Q: A proline sits in a loop beside a stretch of acidic residues and glycines on the target, a cupin domain-containing protein from Pseudomonadota. The binder is an antibody Fv.

Target: MAIPHTHPGQPVDIAAAVAAGALSATALFKSRDLEVIRLLIPAGKGLPPHRVPGEITVQCVSGQIEIGLDGESAQLAPGQLLYLTGDAMHSVLAITDACALVTIALQAPSTVL

Starting design: VH: QVQLVQSGAELKKPGSSVKVSCKASGYTFTDYSMNWVKQAPGQGLEWIGRIKTEYGTTHYNQDFKDKATLTVDKSTNTAYMELSSLRSEDTAVYYCARFLVDFLADWGQGTLVTVSS VL: DIQMTQSPSTLSASVGDRVTITCKASENIYSYLSWYQQKPGKAPKLLIYGASNLHTGVPSRFSGSGSGTDFTLTISSLQPDDFATYYCGQVRRKHYTFGQGTKVEVK

How do they meet?

A: Every structure and binding effect here is a computational prediction, with no experimental measurement behind it. Numbering runs sequentially along each chain. Binder residues are marked HC (heavy chain) or LC (light chain), and unmarked residues are the target's.

The proline, Pro49, touches HC Val101 and HC Phe103 in CDR-H3, and framework LC Tyr49. HC Ser33 hydrogen-bonds to Asp70, while LC Tyr32 and LC Arg92 engage Glu66. This design is the current lead.

Q: What do HC K52Y and LC K94Q do?

A: Predicted affinity falls sharply. HC Lys52 in CDR-H2 rests against Glu72, which LC Lys94 in CDR-L3 grazes. The variant cannot be placed reliably, but removing positive charge beside a glutamate is a plausible cost.

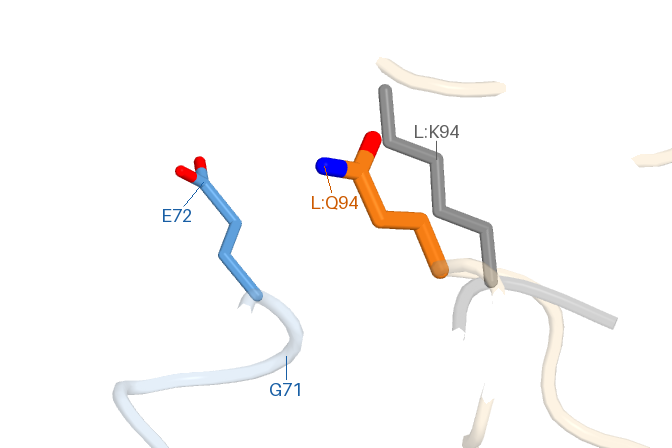
LC K94Q near Gly71 and Glu72, with the old side chain gray, the new one orange and target residues blue. Throughout, dashed lines are the polar contacts of just the one model drawn; some don't hold up in repeat predictions, and the text doesn't count them.

Q: And HC D31S and D102F with LC Y30M and Y32L?

A: Computed binding goes down. Both HC aspartates make only glancing contact, whereas the CDR-L1 tyrosines cover Leu93. Leucine also lacks the hydroxyl that LC Tyr32 offers Glu66. That may matter, though no dependable pose emerges.

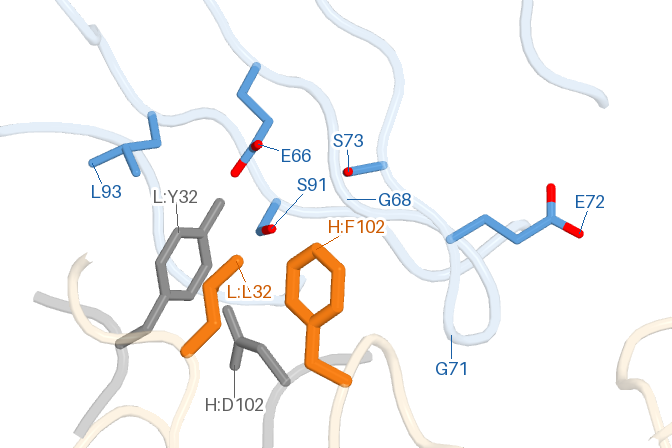
HC D102F and LC Y32L, with Glu66, Ser91 and Leu93.

Q: What about HC D102Y with LC V91L?

A: A predicted gain, making this the current lead. HC Asp102 only brushes Pro49, but tyrosine lies against it, and aromatic faces suit proline rings. LC Leu91 reaches Gly71, where valine has no steady contact, and HC Lys52 gains a hydrogen bond to the Asp70 backbone. Either edit could be responsible.

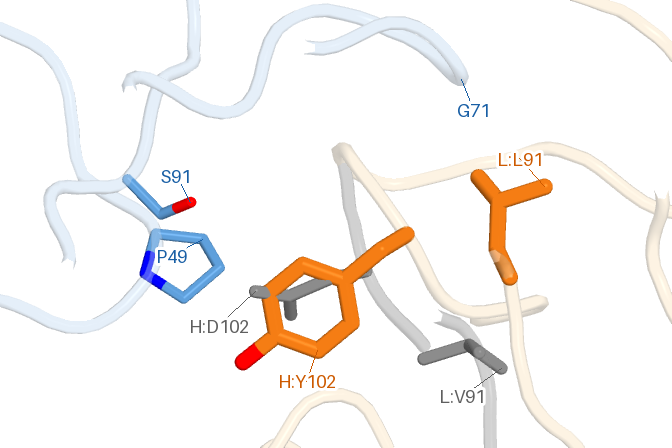
HC D102Y and LC V91L, with Pro49, Gly71 and Ser91.

Q: How do HC M34L, V101T and L104I fare with LC K94Y?

A: The result is a large predicted loss, with no trustworthy placement. HC Met34 and HC Leu104 have no steady target contact. Threonine, however, brings a hydroxyl where HC Val101 nestles among Pro49, Gly68, Met89 and His90, and tyrosine cannot keep the salt bridge LC Lys94 now makes with Glu72.

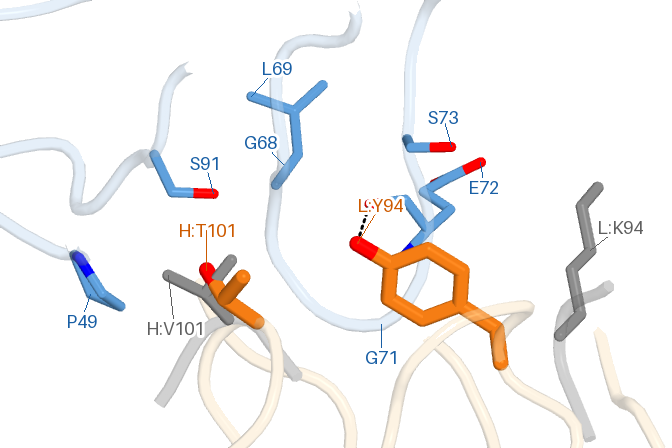
HC V101T and LC K94Y, with Pro49, Gly68 and Glu72.

Q: Take HC F103L with LC Y30W.

A: This is expected to be a much weaker binder. HC Phe103 meets Pro49, and LC Tyr30 spans Leu93 and Ile95. Leucine gives up a flat face and tryptophan needs more room, but the uncertain pose leaves the cause open.

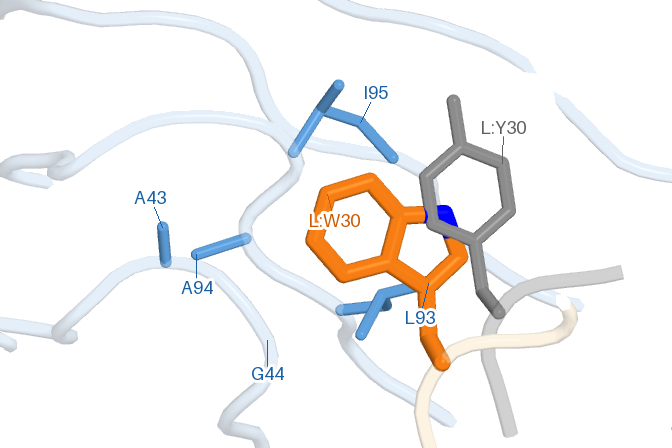
LC Y30W beside Leu93 and Ile95.

Q: Suppose HC S33Y and F103L join LC Y32M and K94H?

A: Computed binding drops steeply, and the placement is unresolved. The edits remove the small CDR-H1 serine bonded to Asp70, a ring on Pro49, a hydroxyl bonded to Glu66 and the lysine paired with Glu72. Any could contribute.

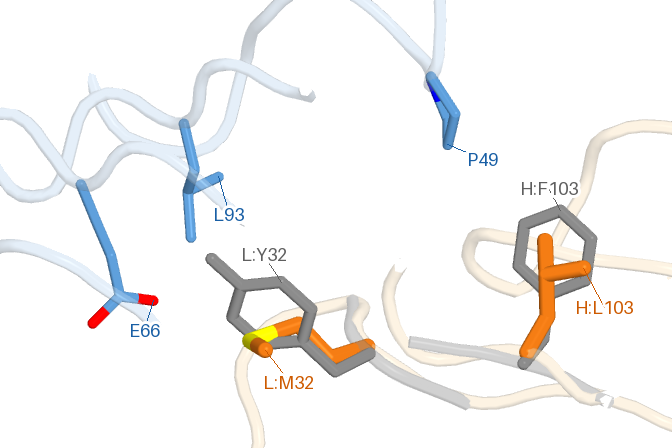
LC Y32M and HC F103L with Pro49, Glu66 and Leu93, the variant overlaid on the earlier design's pose.

Q: What happens with HC V101P and LC Y49N?

A: Predicted affinity falls a long way. HC Val101 shares a backbone hydrogen bond with Gly71, and proline, rigid and lacking an amide hydrogen, could disturb it. Asparagine removes the LC Tyr49 ring from Pro49. Without a credible pose, both explanations are inferences.

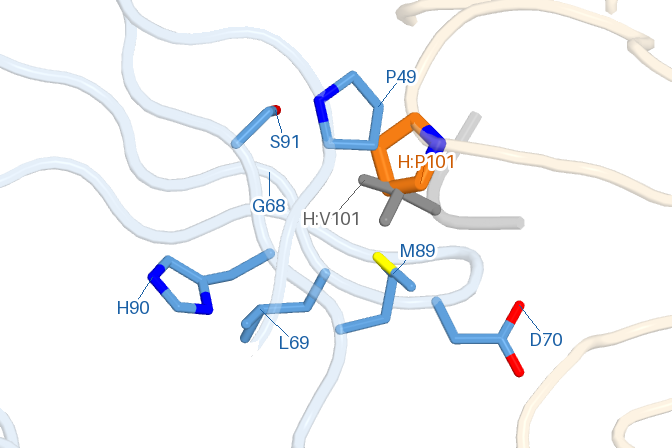
HC V101P among Pro49, Gly68, Met89 and His90.

Q: And HC S33F with HC R50H?

A: A large loss is predicted. Phenylalanine cannot make the serine's side-chain hydrogen bond to Asp70. HC Arg50 in CDR-H2 bonds to the Gly71 backbone and pairs with Glu72, which a shorter, mostly neutral histidine would probably struggle to do. The new contacts are uncertain.

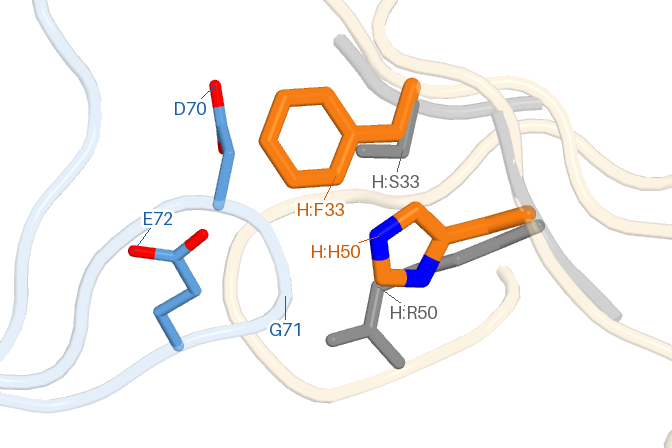
HC S33F and R50H beside Asp70, Gly71 and Glu72.

Q: What comes of LC Y49W and L91N?

A: Computed binding goes far down, with no settled pose. Tryptophan may be too bulky where LC Tyr49 meets Pro49, or polar asparagine may suit Gly71 less than LC Leu91 does.

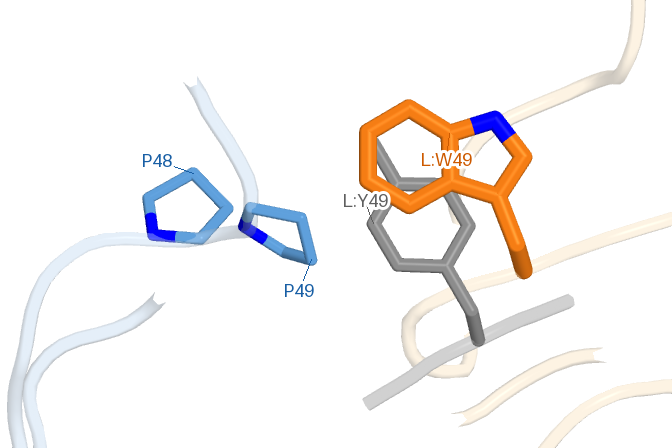
LC Y49W beside Pro48 and Pro49.

Q: How about HC Y102D with LC N53Y?

A: Predicted affinity rises, and this becomes the current lead. In CDR-L2, LC Tyr53 settles against Pro48, which asparagine only skims. The restored HC Asp102 touches Pro49, and LC Tyr49 also reaches Pro48. HC Arg50 and HC Lys52 lose salt bridges, and HC Val101 loses its Gly71 bond while gaining Leu69. Better proline coverage may outweigh those losses.

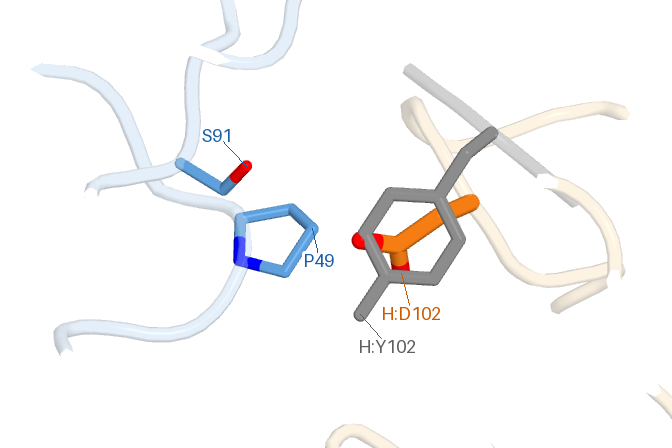
HC Y102D near Pro49 and Ser91.

Q: What do HC D102V and F103I give?

A: A much weaker binder is expected. Both original residues contact Pro49. Side chains that branch close to the backbone might reshape CDR-H3, but the variant has no reliable pose to check.

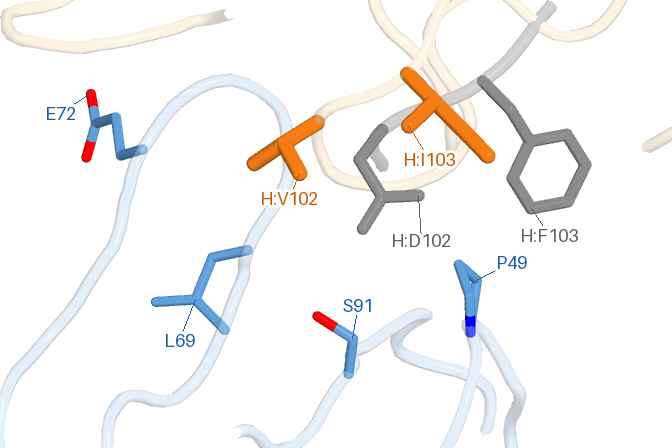
HC D102V and F103I, with Pro49 and Ser91.

Q: And HC Y32S with LC Y96F?

A: That brings a predicted loss. HC Tyr32 hydrogen-bonds to Arg51 and leans on Met89, whereas serine merely grazes Asp70. LC Phe96 loses the tyrosine's faint touch on Gly71. The HC edit removes more contact, so it is the likelier cause.

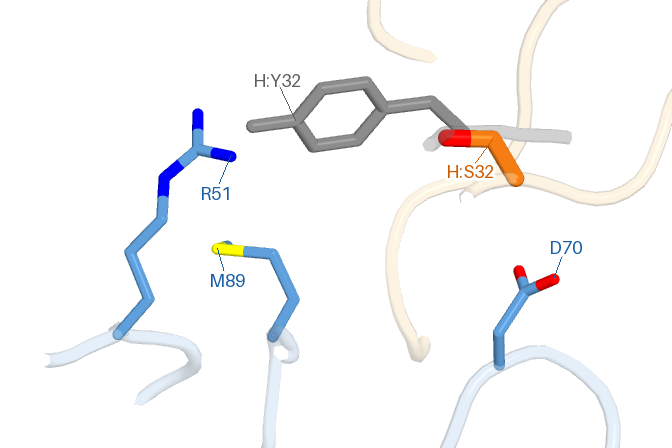
HC Y32S with Arg51, Asp70 and Met89.

Q: What if HC D102V is paired with LC Y30F?

A: Predicted affinity falls markedly. LC Phe30 keeps the tyrosine's contacts with Leu93 and Ile95. HC Val102 leaves Pro49 and only brushes Leu69 and Glu72, while other contacts rearrange. Both variants carrying this valine fare poorly, which casts suspicion on it without isolating it.

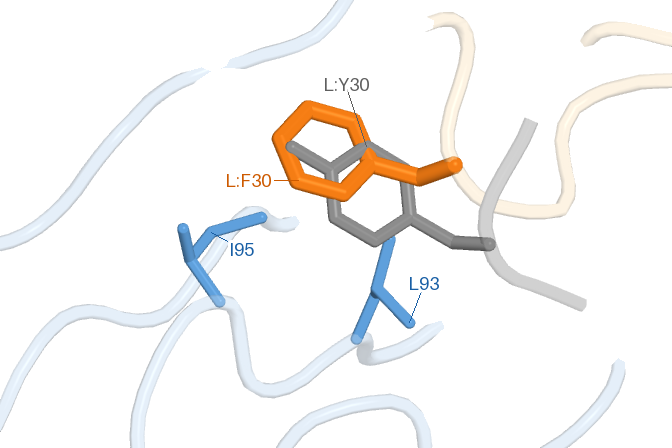
LC Y30F beside Leu93 and Ile95.

Q: Consider HC Y32I and V101L with LC Y32S and R92V.

A: Computed binding goes down heavily, and no convincing pose remains. The edits remove tyrosines bonded to Arg51 and Glu66, along with LC Arg92, which here bonds to Ser73 and the Leu69 and Glu72 backbones. Leucine may also crowd the space HC Val101 fills.

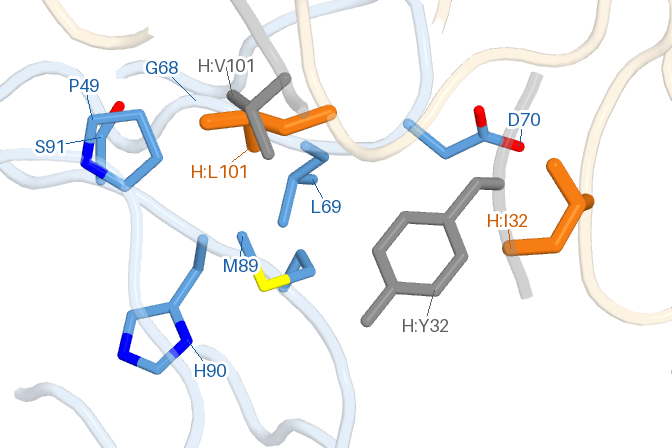
HC V101L and Y32I, with Pro49, Leu69 and Met89.

Q: What about HC D31S, F99L and D102Y with LC H95N?

A: This is expected to be a stronger binder and becomes the current lead. HC Tyr102 takes over the aspartate's contact with Pro49. HC Ser31 gives up a salt bridge with Arg51, HC Leu99 skims Asp70 and Gly71 as phenylalanine does, and neither residue at LC 95 makes steady contact. HC Val101 regains its Gly71 bond and its His90 contact. Tyrosines beside both prolines may help, but no edit is isolated.

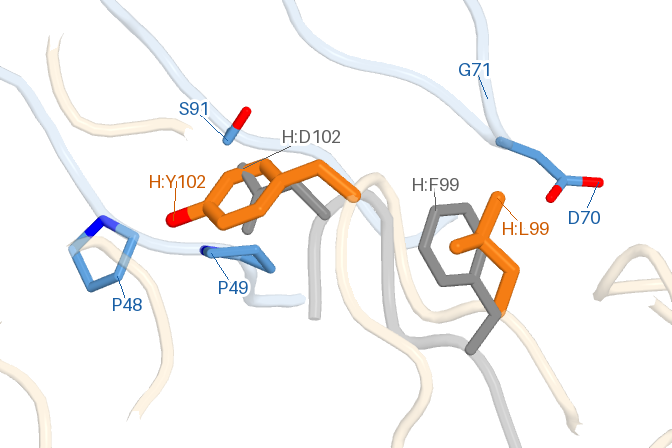
HC D102Y and F99L, with Pro48, Pro49, Asp70 and Gly71.

Q: And HC V101T with LC K94Y?

A: Predicted affinity falls. HC Thr101 keeps most of valine's contacts, including the Gly71 bond, but loses Gly68. LC Tyr94 loses the lysine's light touch on Gly71. A hydroxyl in largely nonpolar surroundings could be costly, though these edits are never tested apart.

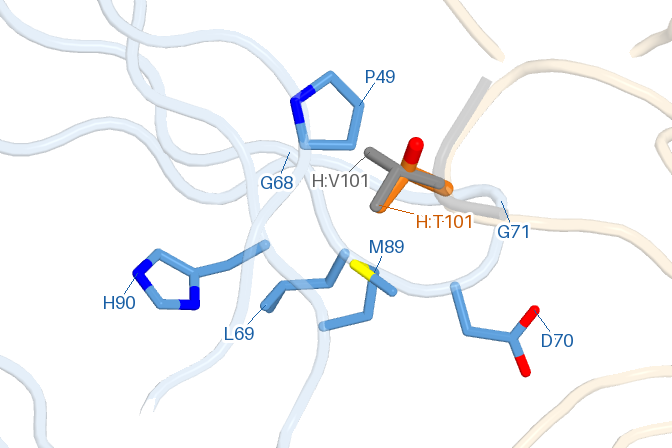
HC V101T among Pro49, Gly68, Gly71 and Met89.

Q: Which design comes out best?

A: The current lead, carrying HC D31S, F99L and D102Y with LC V91L, N53Y and H95N. Its predicted affinity is far above the starting design's, and its modelled interface is moderately confident.

Final design: VH: QVQLVQSGAELKKPGSSVKVSCKASGYTFTSYSMNWVKQAPGQGLEWIGRIKTEYGTTHYNQDFKDKATLTVDKSTNTAYMELSSLRSEDTAVYYCARLLVYFLADWGQGTLVTVSS VL: DIQMTQSPSTLSASVGDRVTITCKASENIYSYLSWYQQKPGKAPKLLIYGASYLHTGVPSRFSGSGSGTDFTLTISSLQPDDFATYYCGQLRRKNYTFGQGTKVEVK

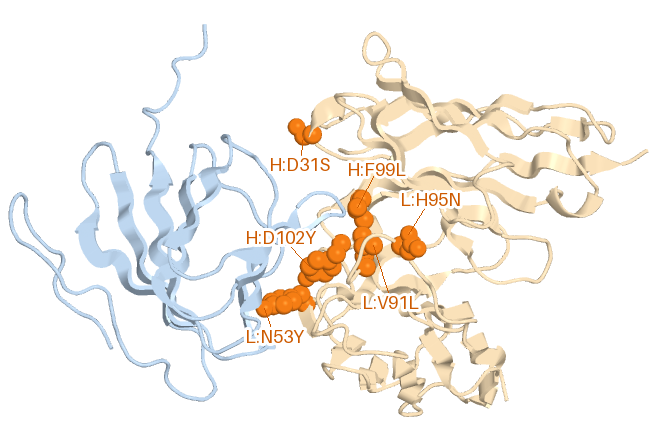
The whole final complex, target pale blue and binder pale orange, with side chains that differ from the start as orange spheres.

Q: What does this target want from a binder?

A: The predictions favor aromatic rings around its prolines: LC Tyr53 on Pro48, and HC Tyr102, HC Phe103 and LC Tyr49 on Pro49, although aspartate is also workable at HC 102. They favor a compact, nonpolar HC Val101 amid Pro49, Gly68, Leu69, Met89 and His90, with its backbone free to bond to Gly71.

The acidic residues suit hydrogen-bond donors and positive charge: small HC Ser33 at Asp70, HC Arg50 and HC Lys52 along the stretch from Asp70 to Glu72, and LC Tyr32 and LC Arg92 at Glu66. HC Tyr32 serves both Arg51 and Met89, and LC Tyr30 covers Leu93 and Ile95.

The predictions argue against bulky rings at HC 33, replacing HC Val101, valine at HC 102, tryptophan at LC 30 or LC 49, and stripping away the contacting rings or the positive charges near Glu72. Because every variant combines edits, these preferences are inferred from patterns.